Substitutions in a nanobody designed against the molybdopterin synthase sulfur carrier subunit

The starting design was a nanobody (VHH) of 125 residues, modelled with all three CDRs and part of its framework set against a bacterial molybdopterin synthase sulfur carrier subunit. All structures and effects on binding described here were computational predictions, not measurements. Residues are numbered sequentially along each chain, not by an antibody scheme.

Target sequence: MATVIIPAPLRVFSNGESKAEVPGATLGALLRALDDRYPGIYDRVVAEGRVRPELAIAIDGEAASYSLHEPLRPNADITIIPAIGGG

Starting nanobody sequence: DVQLVESGGGLVQAGGSLRLSCAASGFTISDYDMKWGRQAPGKGREWVSGITAADQGAAYASSVKGRFTISRDNAKNTLYLQMNNLKPEDTALYYCAKLDDDPDDKGSVLETAYWGQGTQVTVSS

The predicted pose of the binder on its target:
Amino acid sequence: MATVIIPAPLRVFSNGESKAEVPGATLGALLRALDDRYPGIYDRVVAEGRVRPELAIAIDGEAASYSLHEPLRPNADITIIPAIGGG
Amino acid sequence: DVQLVESGGGLVQAGGSLRLSCAASGFTISDYDMKWGRQAPGKGREWVSGITAADQGAAYASSVKGRFTISRDNAKNTLYLQMNNLKPEDTALYYCAKLDDDPDDKGSVLETAYWGQGTQVTVSS
Repeated sequence: MATVIIPAPLRVFSNGESKAEVPGATLGALLRALDDRYPGIYDRVVAEGRVRPELAIAIDGEAASYSLHEPLRPNADITIIPAIGGG
Repeated sequence: DVQLVESGGGLVQAGGSLRLSCAASGFTISDYDMKWGRQAPGKGREWVSGITAADQGAAYASSVKGRFTISRDNAKNTLYLQMNNLKPEDTALYYCAKLDDDPDDKGSVLETAYWGQGTQVTVSS
């Protein structure tokens, strides 16, 4: 089970919960499992087969342009956070 | 009114450390995702680190991971960036920003609502 930290703008989908534990061997599978728990959140994170550019995904604290096929270790720490904005 | 005031910058030798502060007023810092960004002369703005609302979820650009630590003190309404093992490439104006996003916003682009004037960090070799 990975731990996912949910940023403030997405907490409308999680009823205010900031953290969830979900399974997934890849980033894409993990985000689909998150959507099973919180319907609607996948489409807010993913568009056109990739993470939306206004969000960053950090895997174990390191933010990068991860593909949805990125493999995840057991018990990975996943942080979704806004990364793109003016100024 | 929302205000962010950065401090703690200065001139430091390579390998040194600095701790930047971002004092917030007009909002409760723990309610929002926050970030540090930087802009070096002749370069575009670079996202450095972010921290999620209400929880200590943190993210770092690859160039600073393992050297910088973002944190906040909710009692002081202040965001911090601890910068260790500084390199000349870290020379930049560092600014904090409050990330204000409405998931129902038609634009779907996250807005940076507010940032401060920044604090200069200069790392000499």

In CDR1, Asp33 lay against target Pro7 and Pro82 and hydrogen-bonded to the backbone of target Ala8. In CDR2, Thr52 rested on target Ile5 and Ile81, the Ala53 backbone bonded to target Arg11, and Asp55 met target Ile5 and bonded to Ser18. CDR3 placed Leu99 on target Pro82, and Asp101 and Pro103 on target Pro9. From the framework, Tyr60 paired its backbone with those of target Gly61 and Ala63, flanked by binder Trp47, Ser62 and Lys65, while Trp115 reached the target's terminal Gly87.

1. The interaction made by the I51V mutant was predicted to keep the strength of the starting design, which remained the incumbent, the best design so far. Both isoleucine and valine at this CDR2 position only grazed target Ile81. New backbone hydrogen bonds from binder Gly107 and Ser108 to target Arg44 brought no evident advantage.

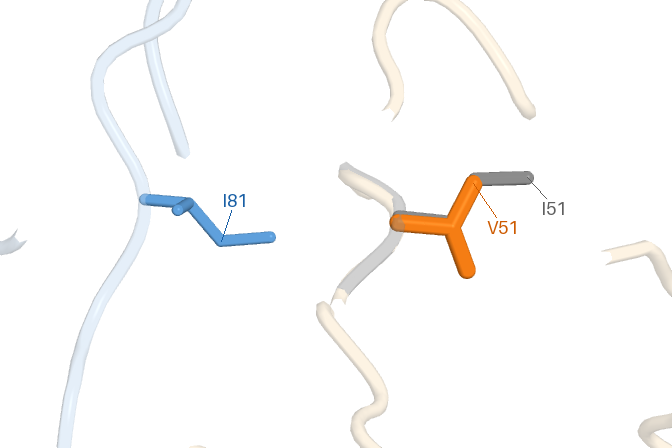
The I51V substitution beside target Ile81, with the old side chain in gray, the new one in orange and the target in blue. These views use one predicted model apiece and draw its polar contacts as dashes; only those that persist from model to model count as bonds in the text.

2. With T52V, binding was expected to decrease sharply relative to the incumbent. Threonine had rested on target Ile5 and Ile81, whereas the mutant could not be placed reliably. Valine has nearly the same shape, which suggests that the threonine hydroxyl mattered.

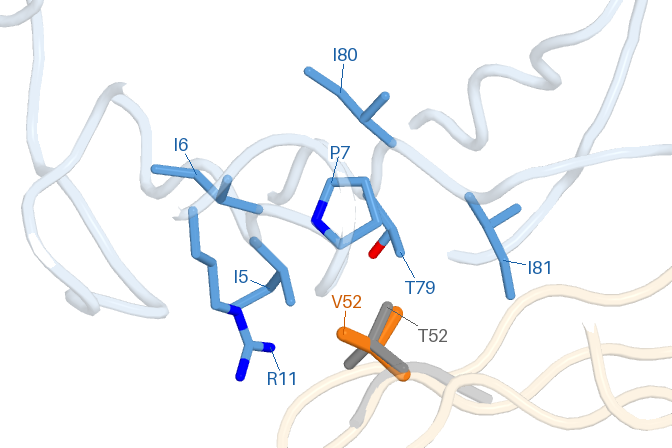
T52V among target Ile5, Pro7, Arg11 and Ile81.

3. Predicted affinity after I51W stood far below that of the incumbent. Isoleucine had made only glancing contact with target Ile81, yet tryptophan left the complex without a dependable arrangement. Since valine was tolerated, the large ring may have disturbed the seating of CDR2.

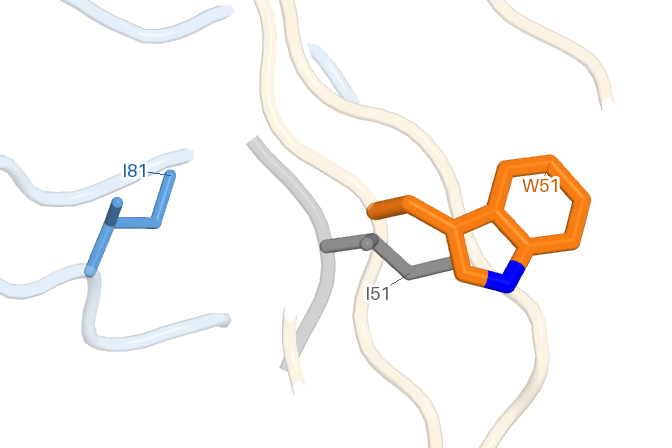
I51W beside target Ile81.

4. The modelled interaction of the D104Y mutant gained strength over the incumbent, and the substitution was carried forward. Aspartate at this CDR3 position had no lasting partner, whereas tyrosine lay against target Leu10, Arg44, Glu54 and Leu55. An uncharged ring plausibly suited these leucines and the nearby glutamate better than a carboxylate did.

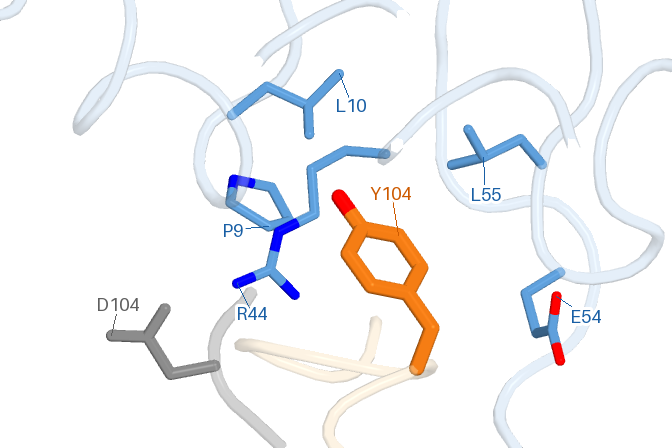
D104Y with target Pro9, Leu10, Arg44, Glu54 and Leu55, the old binder superposed on the new pose.

5. Once D33A was introduced, binding was expected to fall steeply relative to the incumbent. Aspartate had sat against target Pro7 and Pro82 while bonding to the Ala8 backbone. The alanine side chain cannot make that bond, and no credible binding geometry emerged, suggesting the loss of an anchor.

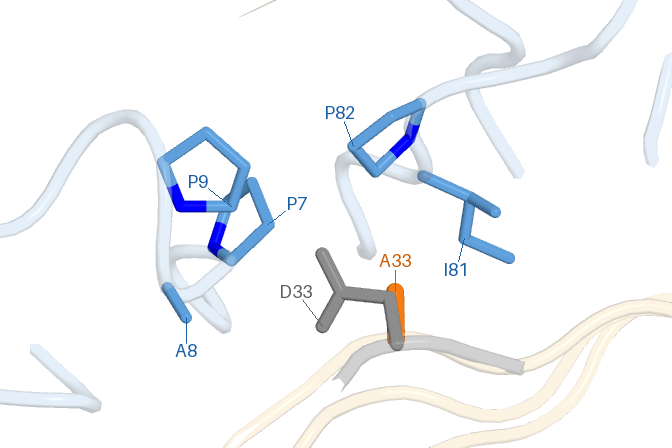
D33A with target Pro7, Ala8, Pro9, Ile81 and Pro82.

6. Computed affinity after P103H stood below that of the incumbent. Proline had leaned on target Pro9, but histidine found no stable contact. Binder Tyr104 also lost its packing against target Arg44, and a new contact between binder Glu111 and target Ile84 apparently did not compensate.

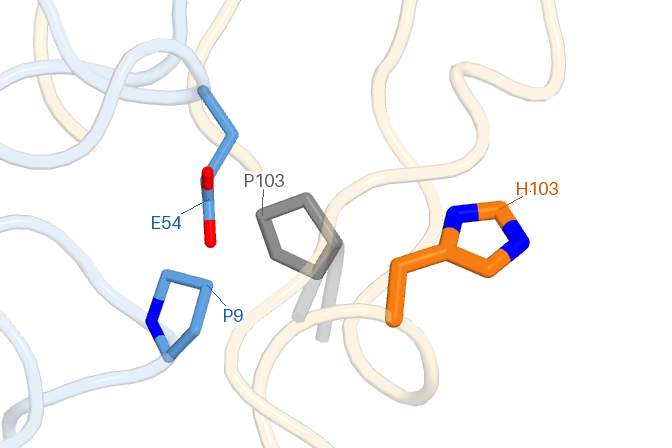
P103H with target Pro9 and Glu54.

7. The E111N mutant was predicted to match the strength of the incumbent and was not retained. Glutamate in CDR3 had contacted target Gly86, while asparagine merely brushed target Ile84. Neither the charge nor that contact seemed to contribute much.

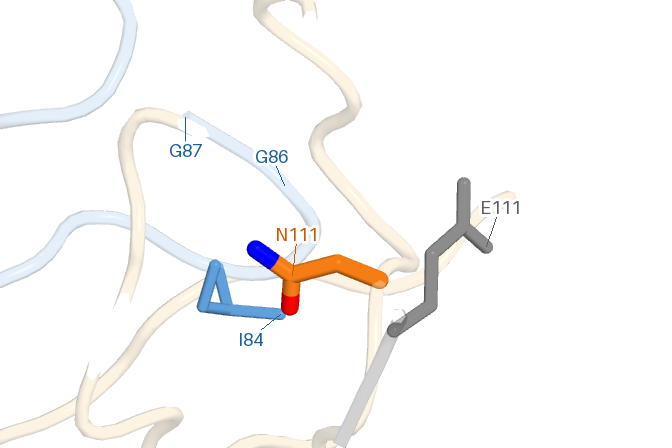
E111N near target Ile84, Gly86 and Gly87.

8. With Y104I, binding was expected to stay level with the incumbent, so tyrosine stayed. Isoleucine kept the contacts with target Leu10 and Arg44, gave up Glu54 and Leu55, and added a main-chain hydrogen bond with target Pro9. The site appeared to reward hydrophobic bulk without requiring an aromatic ring.

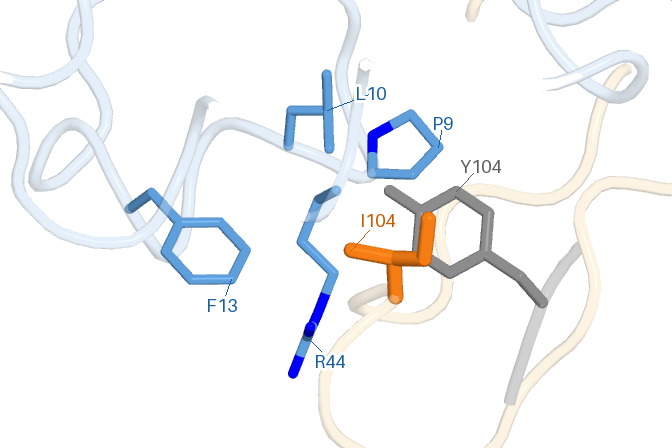
Y104I with target Pro9, Leu10, Phe13 and Arg44, the old binder superposed on the new pose.

9. Predicted affinity after D100P stood far above that of the incumbent, which this mutant replaced. Aspartate had scarcely reached target Pro9. Proline settled against target Ile84, and binder Pro103 gained contact with target Pro82. Removing a charge beside this nonpolar surface and stiffening CDR3 could both have contributed.

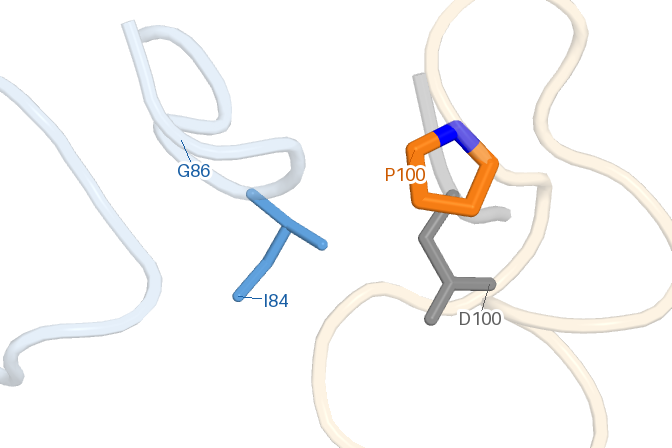
D100P with target Ile84 and Gly86.

10. The modelled interaction of the G50N mutant lost much strength against the incumbent. Glycine in CDR2 had lain just within reach of target Ile81, and with asparagine the binder's placement became uncertain. There may have been no room for the added side chain.

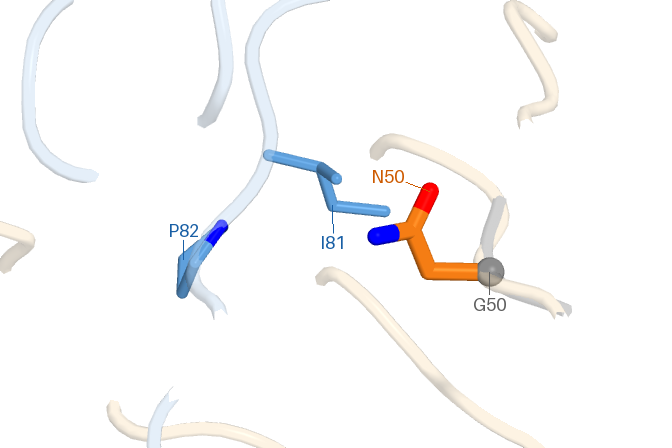
G50N with target Ile81 and Pro82, the mutant superposed on the earlier design's pose.

11. Once P103N was made, binding was expected to decrease relative to the incumbent. Proline had engaged target Pro9 and Pro82, whereas asparagine only skimmed Pro9. Binder Leu99 lost target Ile81, and binder Tyr104 lost both target Glu54 and a hydrogen bond to the Arg44 backbone. As with histidine, a polar replacement seemed to unsettle neighbouring CDR3 contacts.

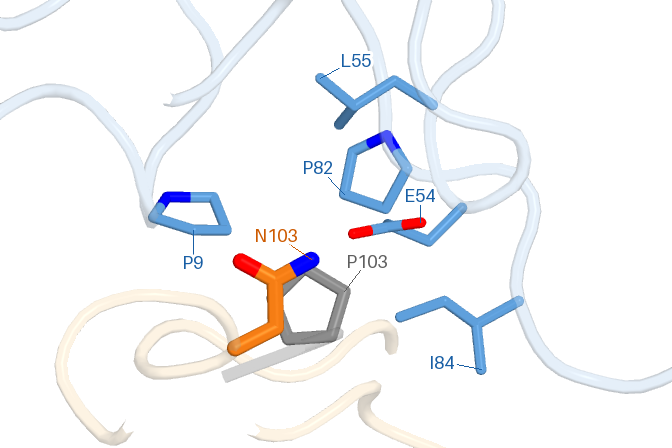
P103N with target Pro9, Glu54, Leu55, Pro82 and Ile84.

12. Computed affinity after G57P stood far below that of the incumbent. Glycine had made only faint contact with target Ile5 and Thr79, but the mutant yielded no trustworthy complex. Proline may have excluded a backbone conformation that CDR2 needed.

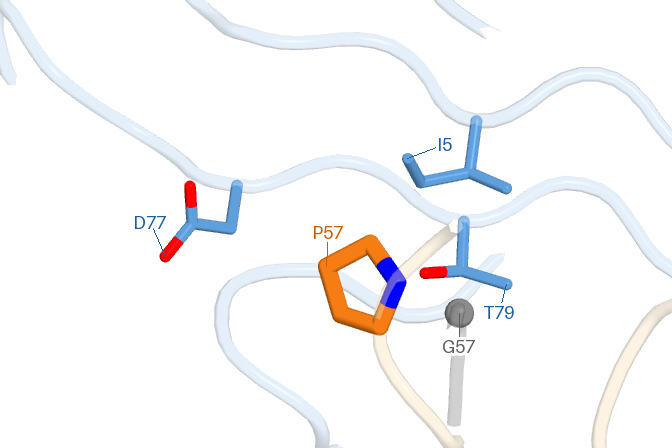
G57P with target Ile5, Asp77 and Thr79, the mutant superposed on the earlier design's pose.

13. The interaction made by the D33N mutant was predicted to be much weaker than the incumbent's. Aspartate's fit against target Pro7, Ala8 and Pro82 gave way to a poorly defined complex. Asparagine preserves size and can still hydrogen-bond, so this result, together with D33A, pointed to a need for the carboxylate itself.

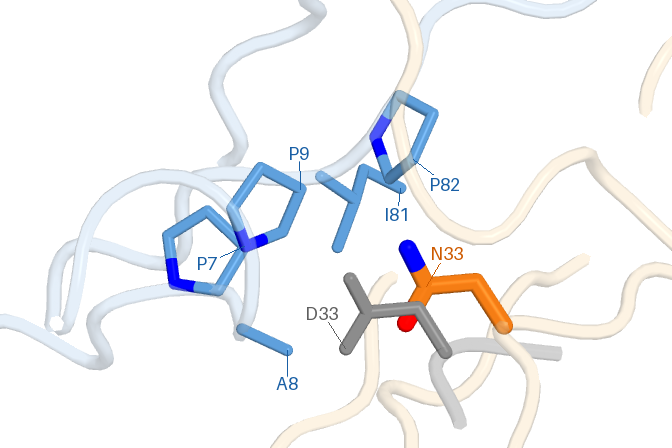
D33N with target Pro7, Ala8, Pro9, Ile81 and Pro82.

14. With G50D, binding was expected to drop markedly relative to the incumbent. Where glycine had lightly met target Ile81, aspartate allowed no reliable placement. The similar outcomes of neutral asparagine and charged aspartate suggested crowding or the burial of a polar group, more than charge alone.

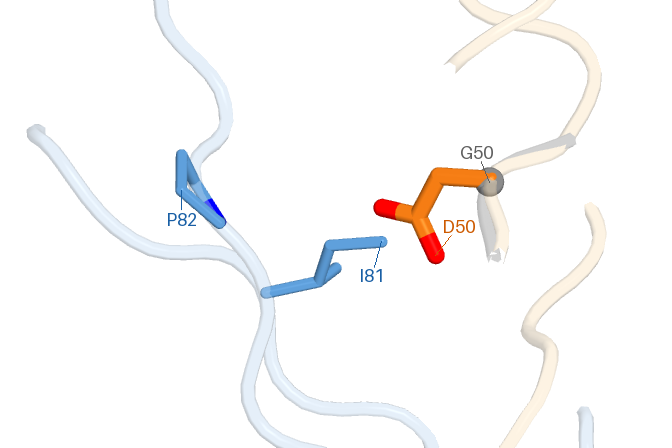
G50D with target Ile81 and Pro82, the mutant superposed on the earlier design's pose.

15. Predicted affinity after I29F stood above that of the incumbent, and the substitution was kept. Neither residue at this CDR1 position held a persistent target contact. Binder Asp55 gained contact with target Ile5, while binder Ala53 lost its bond to target Arg11 and binder Tyr104 lost target Leu55. These shifts did not explain the gain, although phenylalanine may have supported CDR1 from within.

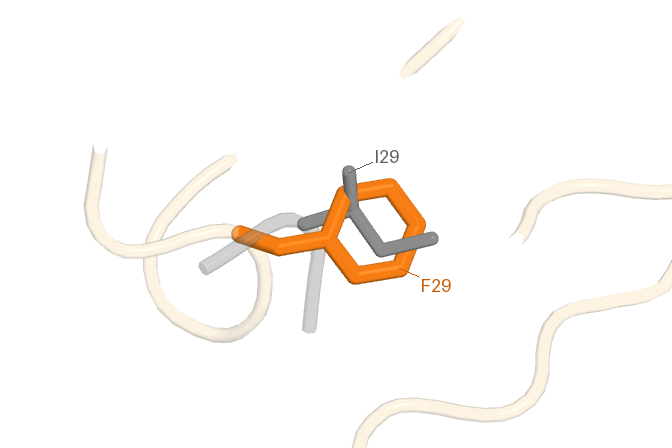
I29F, with no target residue near enough to be drawn.

16. The modelled interaction of the T52S mutant lost a great deal of strength against the incumbent. Threonine had pressed against target Ile5, whereas serine only grazed target Ile5, Arg11 and Ile81, although binder Tyr104 recovered target Leu55. Read alongside T52V, this implied that the position needed both the methyl and the hydroxyl of threonine.

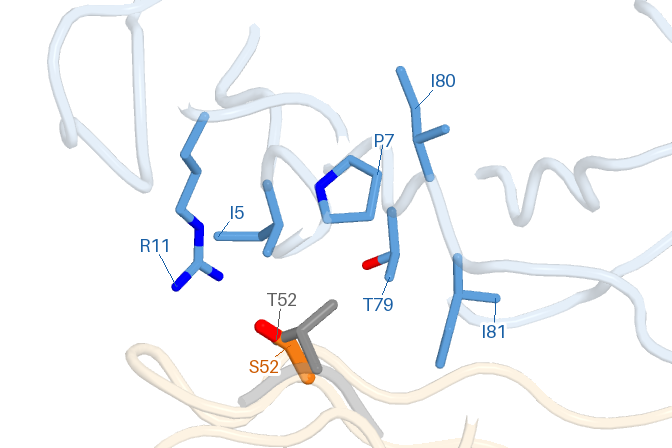
T52S among target Ile5, Pro7, Arg11 and Ile81.

17. Once D31S was introduced, binding was expected to stay level with the incumbent, which was left unchanged. Both side chains made only marginal contact with target Ala8, consistent with a peripheral role for this CDR1 position.

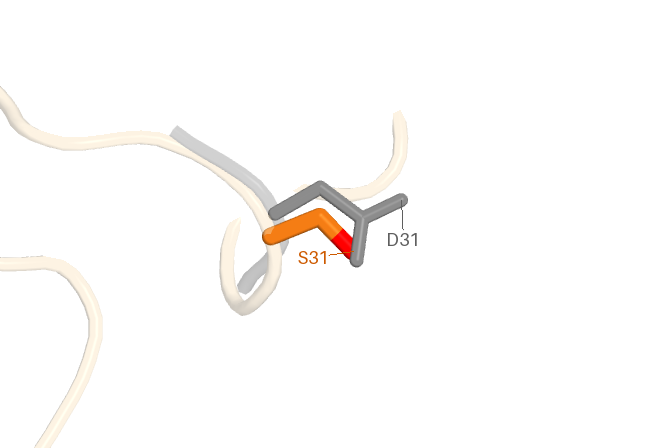
D31S, with no target residue near enough to be drawn.

18. Computed affinity after P103I stood level with that of the incumbent, and proline was retained. Isoleucine kept target Pro9 and exchanged Pro82 for Glu54 and Leu55, while binder Tyr104 traded target Glu54 for Leu10 and Phe13. Set against histidine and asparagine, this suggested that nonpolar contact with Pro9 mattered more than the binder's proline ring.

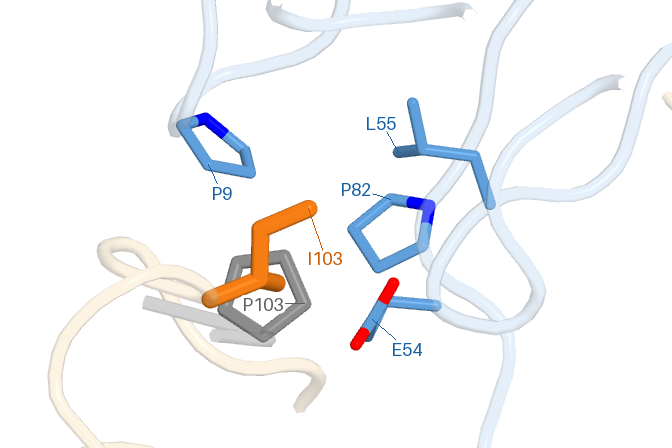
P103I with target Pro9, Glu54, Leu55 and Pro82.

19. The A58I mutant was predicted to keep the strength of the incumbent and was not adopted. The binder's alanine in CDR2 had brushed target Ala58, Gly61 and Thr79, and isoleucine formed a backbone hydrogen bond to Thr79. Binder Tyr104 gained target Leu10 and Leu55, and binder Val109 gained target Ile84, while binder Tyr60 lost its packing against target Gly61. The added contacts gave no clear net benefit.

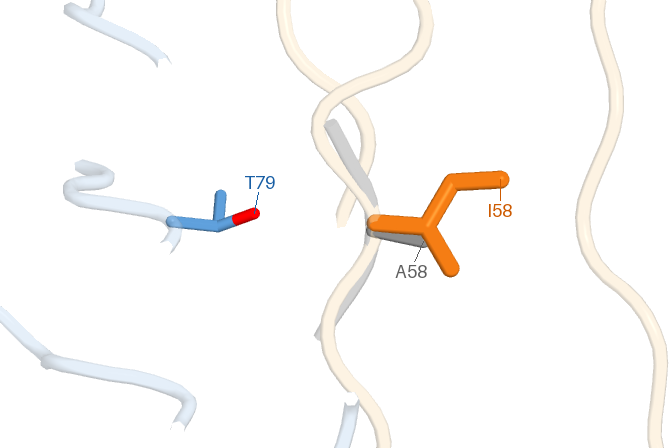
A58I beside target Thr79.

The best design overall was mutant 15, which combined D104Y, D100P and I29F. It was predicted to bind far better than the starting design, and its interface was modelled with confidence.

Final nanobody sequence: DVQLVESGGGLVQAGGSLRLSCAASGFTFSDYDMKWGRQAPGKGREWVSGITAADQGAAYASSVKGRFTISRDNAKNTLYLQMNNLKPEDTALYYCAKLPDDPYDKGSVLETAYWGQGTQVTVSS

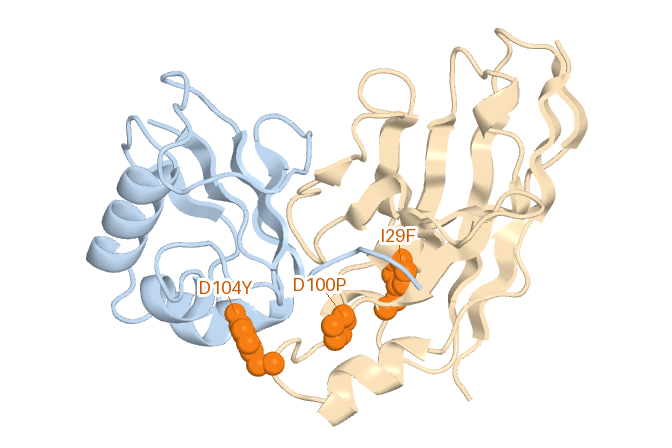
The whole final complex, with the target in pale blue, the binder in pale orange and the side chains that differ from the start as orange spheres.

For this target, the predictions favored a precise fit in CDR1 and CDR2 combined with hydrophobic contacts from CDR3. Binder position 33 called for aspartate, against target Pro7, Pro82 and the Ala8 backbone, and position 52 for threonine, against target Ile5. In CDR3, proline was favored at 100, where it finally rested on target Pro82. Proline or isoleucine suited 103, beside target Pro9, and tyrosine or isoleucine suited 104, beside target Arg44. Phenylalanine was preferred at 29, apparently indirectly. Binder Asp55, Leu99 and framework residues including Trp47, Tyr60, Lys65 and Trp115 also formed the interface, but were never varied.

The predictions disfavored alanine or asparagine at binder position 33, even the close analogues valine and serine at 52, histidine or asparagine at 103, and aspartate at 100 or 104. They also argued against reshaping CDR2 with asparagine or aspartate at 50, tryptophan at 51 or proline at 57, although the original residues there made little contact with the target.